The target is a DUF1499 domain-containing protein from Gammaproteobacteria, and the sequence here may be just one domain of it. The binding site is made mostly of loops rich in aromatic side chains. Our binder is a helical miniprotein of 68 residues.

Target sequence: MRLTAGFSPLPVILLLALTGCGAMTEHRVGVVEGELTKCPEWPRCVSSQEANSDKQVDPLVLTVGNREGWDSAMAAVADMERTTIVEERDGYLRAEIISPWRFYTDDLELLLMPEEGIIHVRSTGRIGYYDFNVNRDRAEALRSELVQRGVVMAP

Starting binder: QEELSPEEIVALFDKYVKEYAAARKAGVSDDSAKAKSLRRKIKKLLKEAADDKELYKELFELTMKYGQ

Predicted starting complex, target first:
């Protein structure tokens, strides 16, 4: 036996794993109980279903029928640079956006609320403390594009 | 069992991102072994910094400095 402290304290090597503790910051996506997943605590996420003004963006309010609006939103997302739709279910979409130098990937999610005639939006980084407003800018750029396509109400 | 200090992480990150930016400017393919190796090292440092607010912010700023 190497150490008198016993081998059990030698999950000390696991204490060293604390230095790479990305495991303490969870990345979650998807729909939970009919709503988009909440934003992480750290400022790298915006969502139209957040109450905190630092994370809040307005939902996309449709000016056309749900089918036309949703199809246009999916098309606009598919047209975004470095963007791939990786999951699509009736009324839910998740796209991955790869940074220009491929150092990181963000997630963009849309959730259609057919009874309300709106699309909820969530845009988030996967790790780290801060996103330099990239996710808010992305959500607002998508809004502007859909306004230009005539399917979403102008601010 | 070597732990990089925050200062060492910043120095390596700066070096690798600068090398990556230079390779891009020189027309090196993003799928080349060199580009893939640099990206792997850069992404690893971002992950190592992920839970340190100020360190992560500094690394992210370096990517913007070199052309992003």
């Amino acid at each position: 036996m190497r150490l008198t402290a016993g081998f059990s304290p030698l999950p000390v090597i696991l204490l060293l794993a604390l230095t790479g503790c990305g495991a303490m910051t969870e990345h979650r996506v998807g729909v939970v109980e009919g709503e988009l997943t909440k934003c992480p605590e750290w400022p790298r996420c915006v969502s139209s279903q957040e109450a905190n003004s630092d994370k809040q963006v307005d939902p996309l309010v449709l000016t056309v029928g749900n089918r036309e609006g949703w199809d246009s939103a999916m098309a606009a997302v598919a047209d975004m640079e470095r963007t791939t739709i990786v999951e699509e279910r009736d009324g839910y979409l998740r796209a991955e956006i790869i940074s220009p130098w491929r150092f990181y990937t963000d997630d963009l999610e849309l959730l259609l609320m057919p009874e309300e005639g709106i699309i909820h939006v969530r845009s988030t980084g996967r790790i780290g403390y801060y996103d330099f407003n990239v996710n808010r800018d992305r959500a607002e750029a998508l809004r502007s594009e859909l306004v230009q396509r005539g399917v979403v109400m102008a601010p | 069992q070597e732990e990089l200090s925050p200062e060492e992480i910043v120095a390596l990150f700066d070096k690798y991102v600068k090398e990556y930016a230079a390779a891009r400017k020189a027309g090196v393919s993003d799928d080349s072994a060199k580009a893939k190796s640099l990206r792997r090292k850069i992404k690893k440092l971002l992950k190592e910094a992920a839970d340190d607010k100020e360190l992560y912010k500094e690394l992210f700023e370096l990517t913007m400095k070199y052309g992003q």

The site takes in the target's W42, a loop running from P100 to Y104, another from I127 to F132, and V134 on a helix. Every structure and binding outcome below is a computational prediction, and none comes from an assay. Each mutant makes its substitutions in the running best, initially the starting binder, and is compared with it.

## Mutant 1: positions 50 and 53

Is binding lost with A to F at position 50 and K to E at position 53?

Result: Yes, predicted binding declines steeply. In the starting binder, A50 rests against the target's I127, and K53 against its W42 and Y129. The mutant has no reliable pose. Phenylalanine may crowd the spot, or glutamate may suit those rings less than lysine does. Neither is kept.

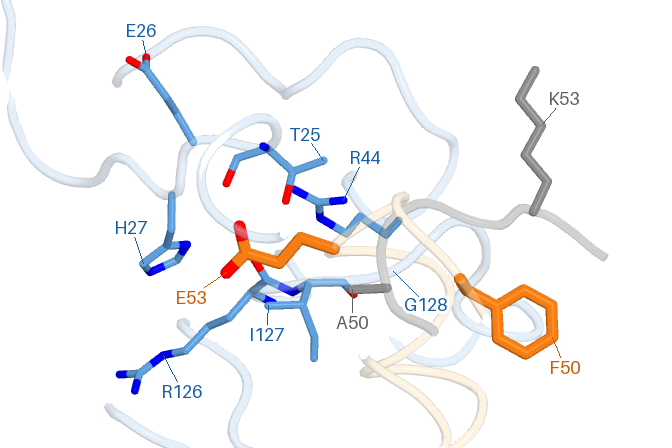
A to F at position 50 and K to E at position 53, overlaid on the earlier pose near the target's I127 and G128, with old side chains gray, new ones orange and target residues blue. In every panel, a dashed line is a polar contact in that particular model; the discussion ignores those that don't recur across predictions.

## Mutant 2: positions 43 and 60

Does the variant with K to M at position 43 and F to M at position 60 lose affinity?

Result: Yes, much of the predicted affinity is lost. The binder's K43 lies against target F103, and its F60 against Y104 and F132. Losing a flat ring among aromatic neighbors could be costly, but no dependable pose emerges to check this. Both substitutions are dropped.

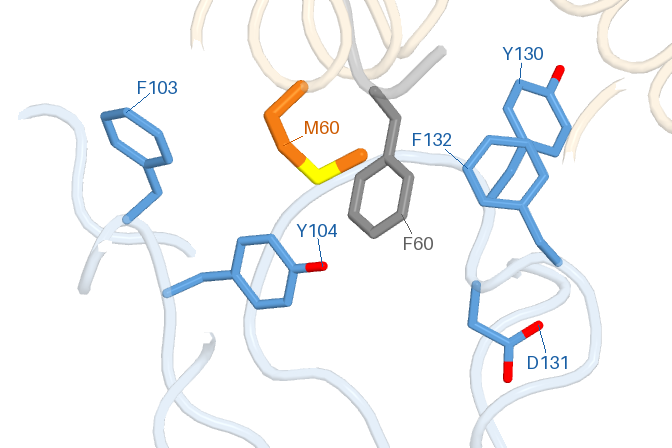
F to M at position 60, beside the target's Y104 and F132.

## Mutant 3: positions 3 and 68

Do E to Q at position 3 and Q to H at position 68 make this binder stickier?

Result: No, it is modelled as less sticky. Binder position 3 has no lasting target contact either way. The binder's Q68 touches target P100 and histidine does not, which may explain the decline. The starting binder stays.

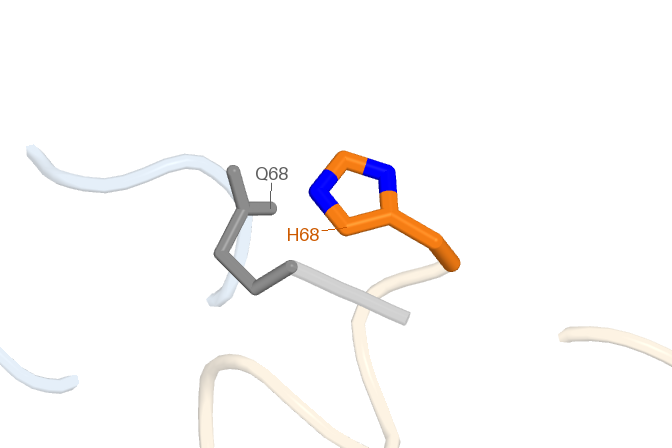
Q to H at position 68, with the old binder overlaid on the new pose and no target residue close enough to draw.

## Mutant 4: positions 50 and 51

What's the binding verdict on A to S at position 50 and D to P at position 51?

Result: Unfavorable, with weaker predicted binding. Binder S50 trades alanine's contact with target I127 for a backbone hydrogen bond to G128, and binder P51 settles against target W42. Other contacts form too, but the binder's K53 leaves target W42 and its E61 leaves F132. The exchange apparently doesn't pay, and is discarded.

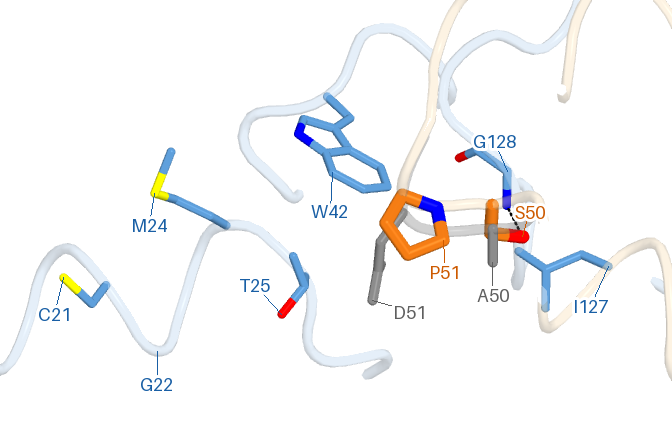
A to S at position 50 and D to P at position 51, near the target's W42, I127 and G128.

## Mutant 5: position 56

True or false: with Y to I at position 56, the binder no longer binds as well as the running best.

Result: True, it is predicted to bind far less well, with no trustworthy pose. The binder's Y56 lies on target G128. Glycine leaves the backbone exposed, and a flat ring probably covers it better than short, branched isoleucine. Tyrosine stays.

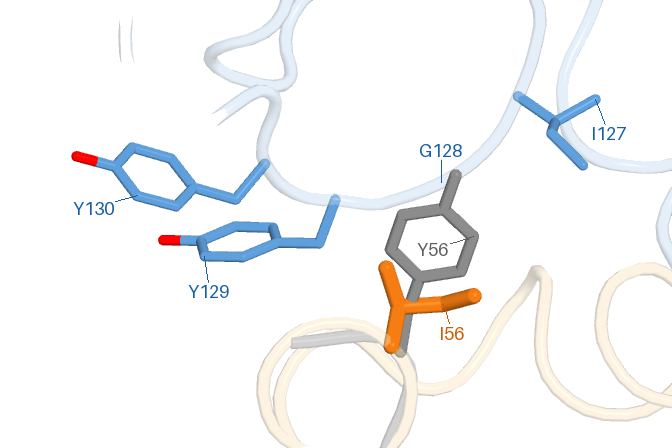
Y to I at position 56, overlaid on the earlier pose beside target residues I127 to Y130.

## Mutant 6: position 20

Suppose someone swapped Y to W at position 20. Would that be an upgrade?

Result: No, it is a predicted downgrade. Either ring contacts the target's W101 and F103. Binder L46 now reaches target Y104, but binder Y66 loses W101, so the larger ring may disturb the packing nearby. The substitution is rejected.

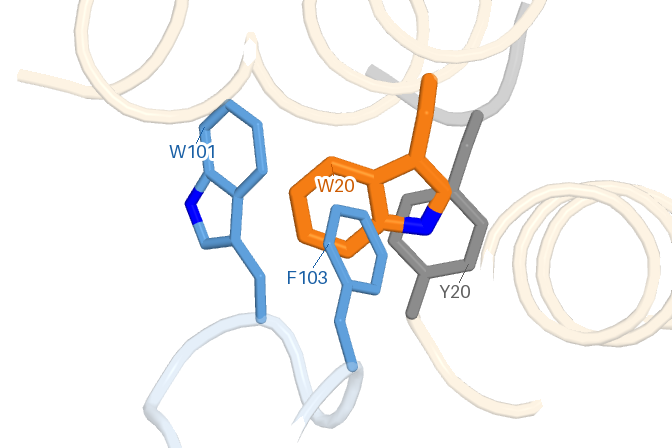
Y to W at position 20, beside the target's W101 and F103.

## Mutant 7: position 56

Is binding lost with Y to W at position 56?

Result: No, predicted binding is gained. Where tyrosine touches only target G128, tryptophan spreads across I127, G128, Y129 and Y130 and hydrogen bonds to the Y130 backbone. A broad ring with its own NH donor seems well suited to this loop. This becomes the running best.

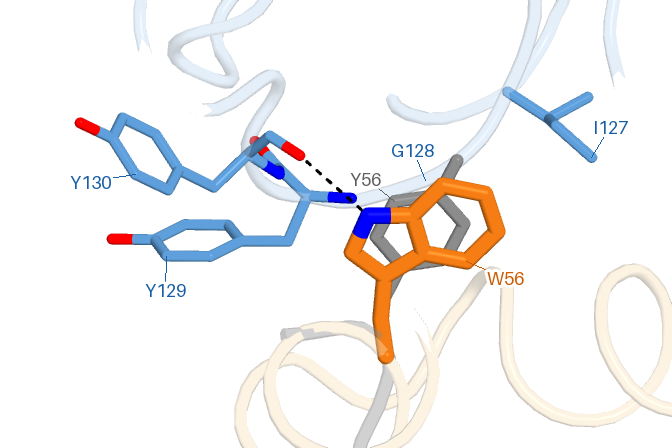
Y to W at position 56, against the target's I127, G128, Y129 and Y130.

## Mutant 8: positions 47 and 60

Does the variant with K to I at position 47 and F to M at position 60 lose affinity?

Result: Yes, computed affinity falls sharply, and the pose is uncertain. Binder K47 only grazes target I127, whereas binder F60 sits against Y104 and F132. Methionine at 60 has now accompanied two large losses, making it the likelier cause, though it is never tested alone. Neither substitution stays.

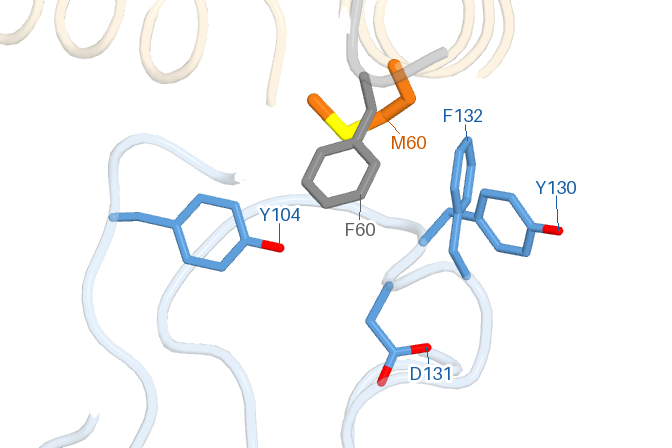
F to M at position 60, near the target's Y104, D131 and F132.

## Mutant 9: positions 30 and 67

Do D to Q at position 30 and G to I at position 67 make this binder stickier?

Result: Yes, it is predicted to be stickier. Binder Q30 gives up aspartate's salt bridge with target R102, but lies against that arginine and hydrogen bonds to the P100 backbone. Binder I67 puts a hydrophobic side chain on target W101, which glycine hardly reaches.

Elsewhere, the binder's R24 gains target W101, its L46 and W56 gain Y104, and its K43 slips away from F103. The credit can't be divided, and both substitutions join the running best.

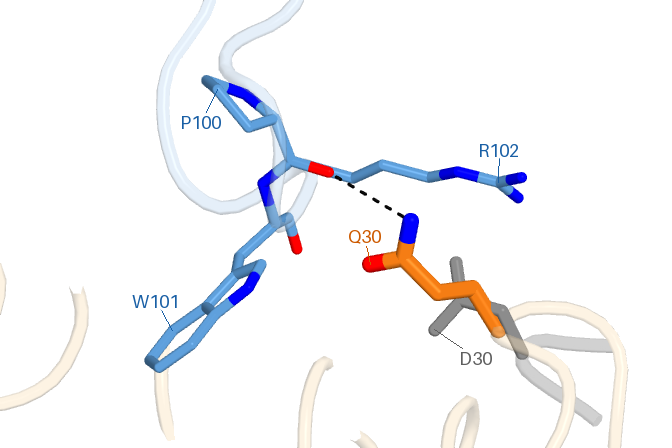
D to Q at position 30, beside the target's P100, W101 and R102.

## Mutant 10: positions 43 and 56

What's the binding verdict on K to N at position 43 and W to N at position 56?

Result: Unfavorable, with much weaker modelled binding. Binder position 43 is marginal to the interface either way. Binder N56 keeps target G128 and Y129 and hydrogen bonds to the Y129 backbone, but loses Y104, I127 and Y130. A hydrogen bond apparently can't replace the ring's surface. The running best stands.

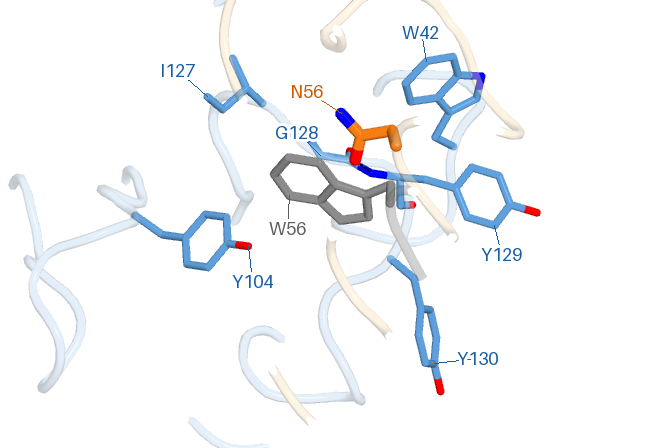
W to N at position 56, near the target's Y104 and I127 to Y130.

## Mutant 11: positions 30 and 46

True or false: with Q to M at position 30 and L to W at position 46, the binder no longer binds as well as the running best.

Result: True, predicted binding is far poorer, and no convincing pose is found. Methionine lacks the amide of binder Q30, which hydrogen bonds to target P100, and tryptophan may be too large where binder L46 meets target Y104. Both are discarded.

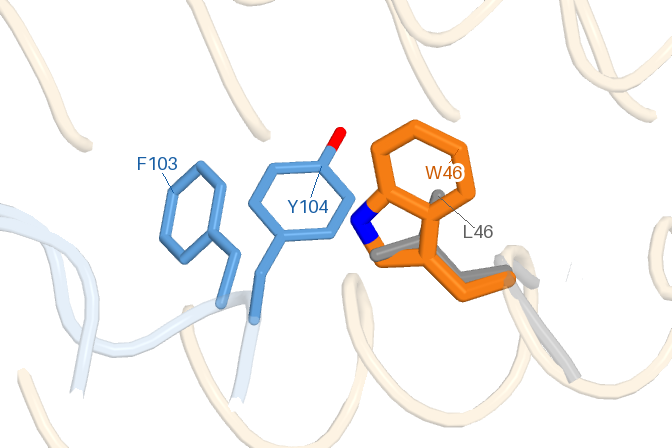
L to W at position 46, overlaid on the earlier pose near the target's F103 and Y104.

## Mutant 12: positions 21 and 50

Suppose someone swapped A to L at position 21 and A to N at position 50. Would that be an upgrade?

Result: No, it is a large predicted downgrade. The binder's A21 touches target W101, and its A50 touches I127. Either spot may lack room for more, though without a reliable pose that remains a guess. Both alanines stay.

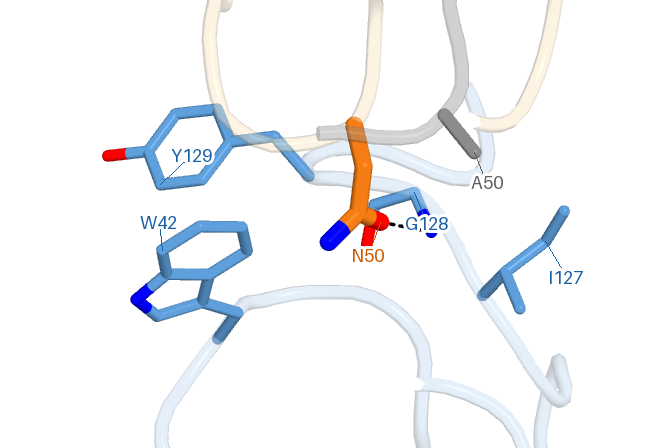
A to N at position 50, near the target's W42, I127 and G128.

## Mutant 13: positions 56 and 67

Is binding lost with W to R at position 56 and I to W at position 67?

Result: Yes, computed binding declines heavily, leaving the pose unresolved. Flexible, charged arginine probably can't reproduce binder W56's fit along the target's I127 to Y130. Tryptophan might also be too bulky where binder I67 meets target W101. Neither is carried forward.

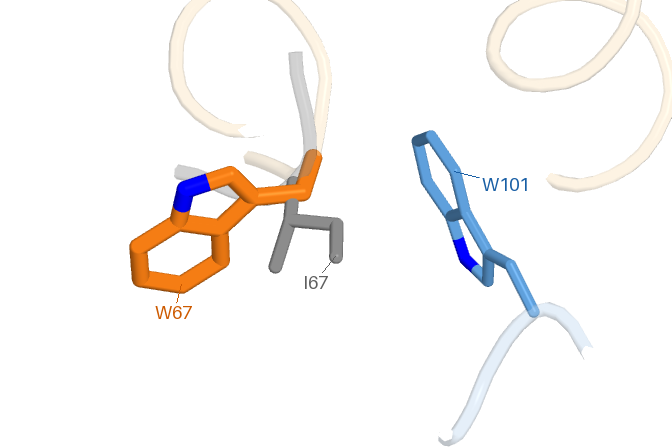
I to W at position 67, overlaid on the earlier pose beside the target's W101.

## Mutant 14: positions 30 and 51

Does the variant with Q to S at position 30 and D to A at position 51 lose affinity?

Result: Yes, it loses predicted affinity. Binder S30 hydrogen bonds to target R102 instead of the P100 backbone, while binder position 51 still only brushes W42. The binder's K57 gains target Y129, but its R24 leaves W101 and its Y20 loses a hydrogen bond to the W101 backbone. That loop appears less securely held, and the running best is unchanged.

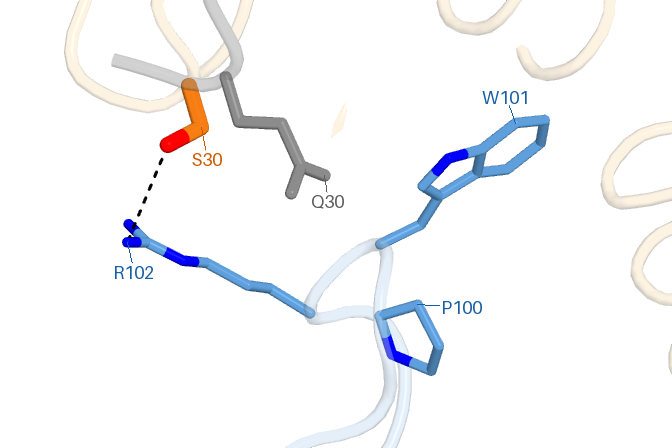
Q to S at position 30, beside the target's P100, W101 and R102.

## Mutant 15: positions 57 and 60

Do K to Q at position 57 and F to Y at position 60 make this binder stickier?

Result: Yes, it is modelled as stickier. Binder Q57 rests on target Y129, where lysine only skims Y130. Binder Y60 keeps a ring against target Y104 and F132 but no longer touches D131, and binder W56 stops packing against Y130. With gains and losses mixed, the contacts don't fully explain the improvement. The pair enters the running best.

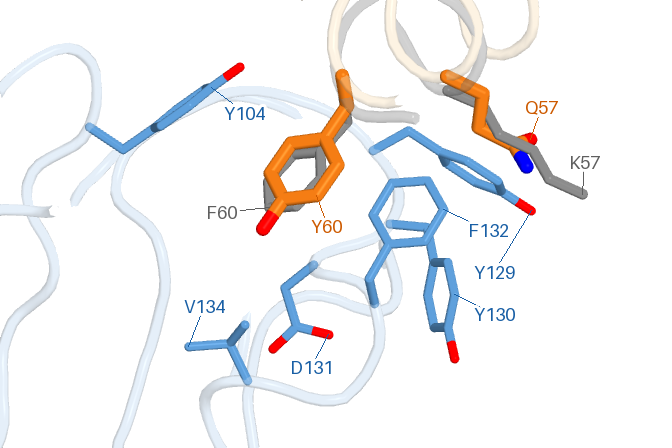
K to Q at position 57 and F to Y at position 60, near the target's Y104, Y129 and F132.

## Mutant 16: positions 30 and 61

What's the binding verdict on Q to E at position 30 and E to L at position 61?

Result: Unfavorable, as predicted binding weakens. Binder L61 touches target F132 just as glutamate does. Binder E30 stays against target R102 without forming a salt bridge, and loses the hydrogen bond to P100, presumably because it lacks glutamine's NH donor. Binder V17 gains target W101, but the Y20 hydrogen bond and R24 contact to that residue disappear again. Neither substitution is kept.

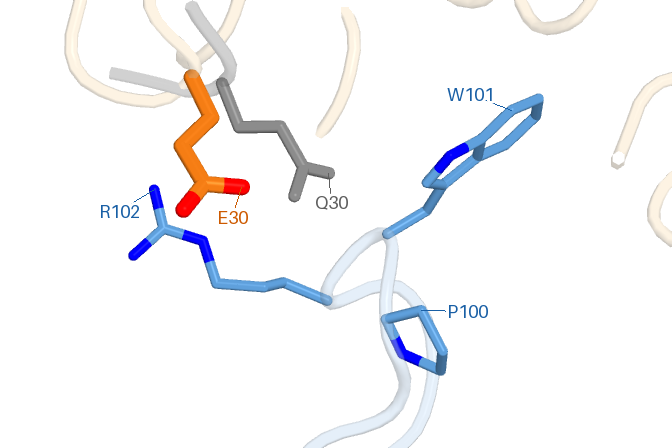
Q to E at position 30, beside the target's P100, W101 and R102.

## What this target wants

The best design overall is mutant 15, predicted to bind far better than the starting binder and with a confidently modelled interface. It carries D to Q at position 30, Y to W at 56, K to Q at 57, F to Y at 60 and G to I at 67.

Final binder: QEELSPEEIVALFDKYVKEYAAARKAGVSQDSAKAKSLRRKIKKLLKEAADDKELWQELYELTMKYIQ

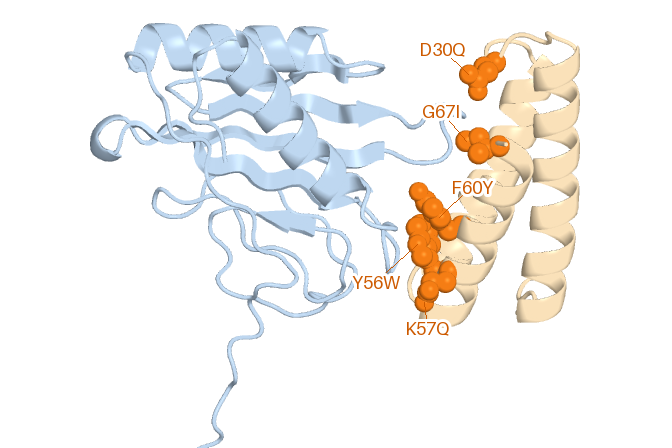
The whole final complex, with the target pale blue, the binder pale orange and side chains that differ from the start as orange spheres.

The predictions favor a broad ring at binder position 56, covering the target's I127 to Y129 and hydrogen bonding to the Y130 backbone. Tryptophan here is the only gain traced to a single substitution. They also favor an aromatic at binder position 60, against target Y104 and F132, with glutamine at 57 on Y129.

On the other loop, the favored binder surrounds target W101 and F103 with largely hydrophobic packing from V17, Y20, A21, I42, Y66 and I67. Glutamine at binder position 30 reaches the target's P100 backbone, while binder D31 supplies the salt bridge to R102.

The predictions argue against nonaromatic side chains at binder positions 56 and 60, tryptophan at 20, and replacing the amide at 30. They also discourage extra bulk at 21, 46 and 50, or going beyond isoleucine at 67. Apart from positions 20 and 56, these warnings rest on paired substitutions and are less certain.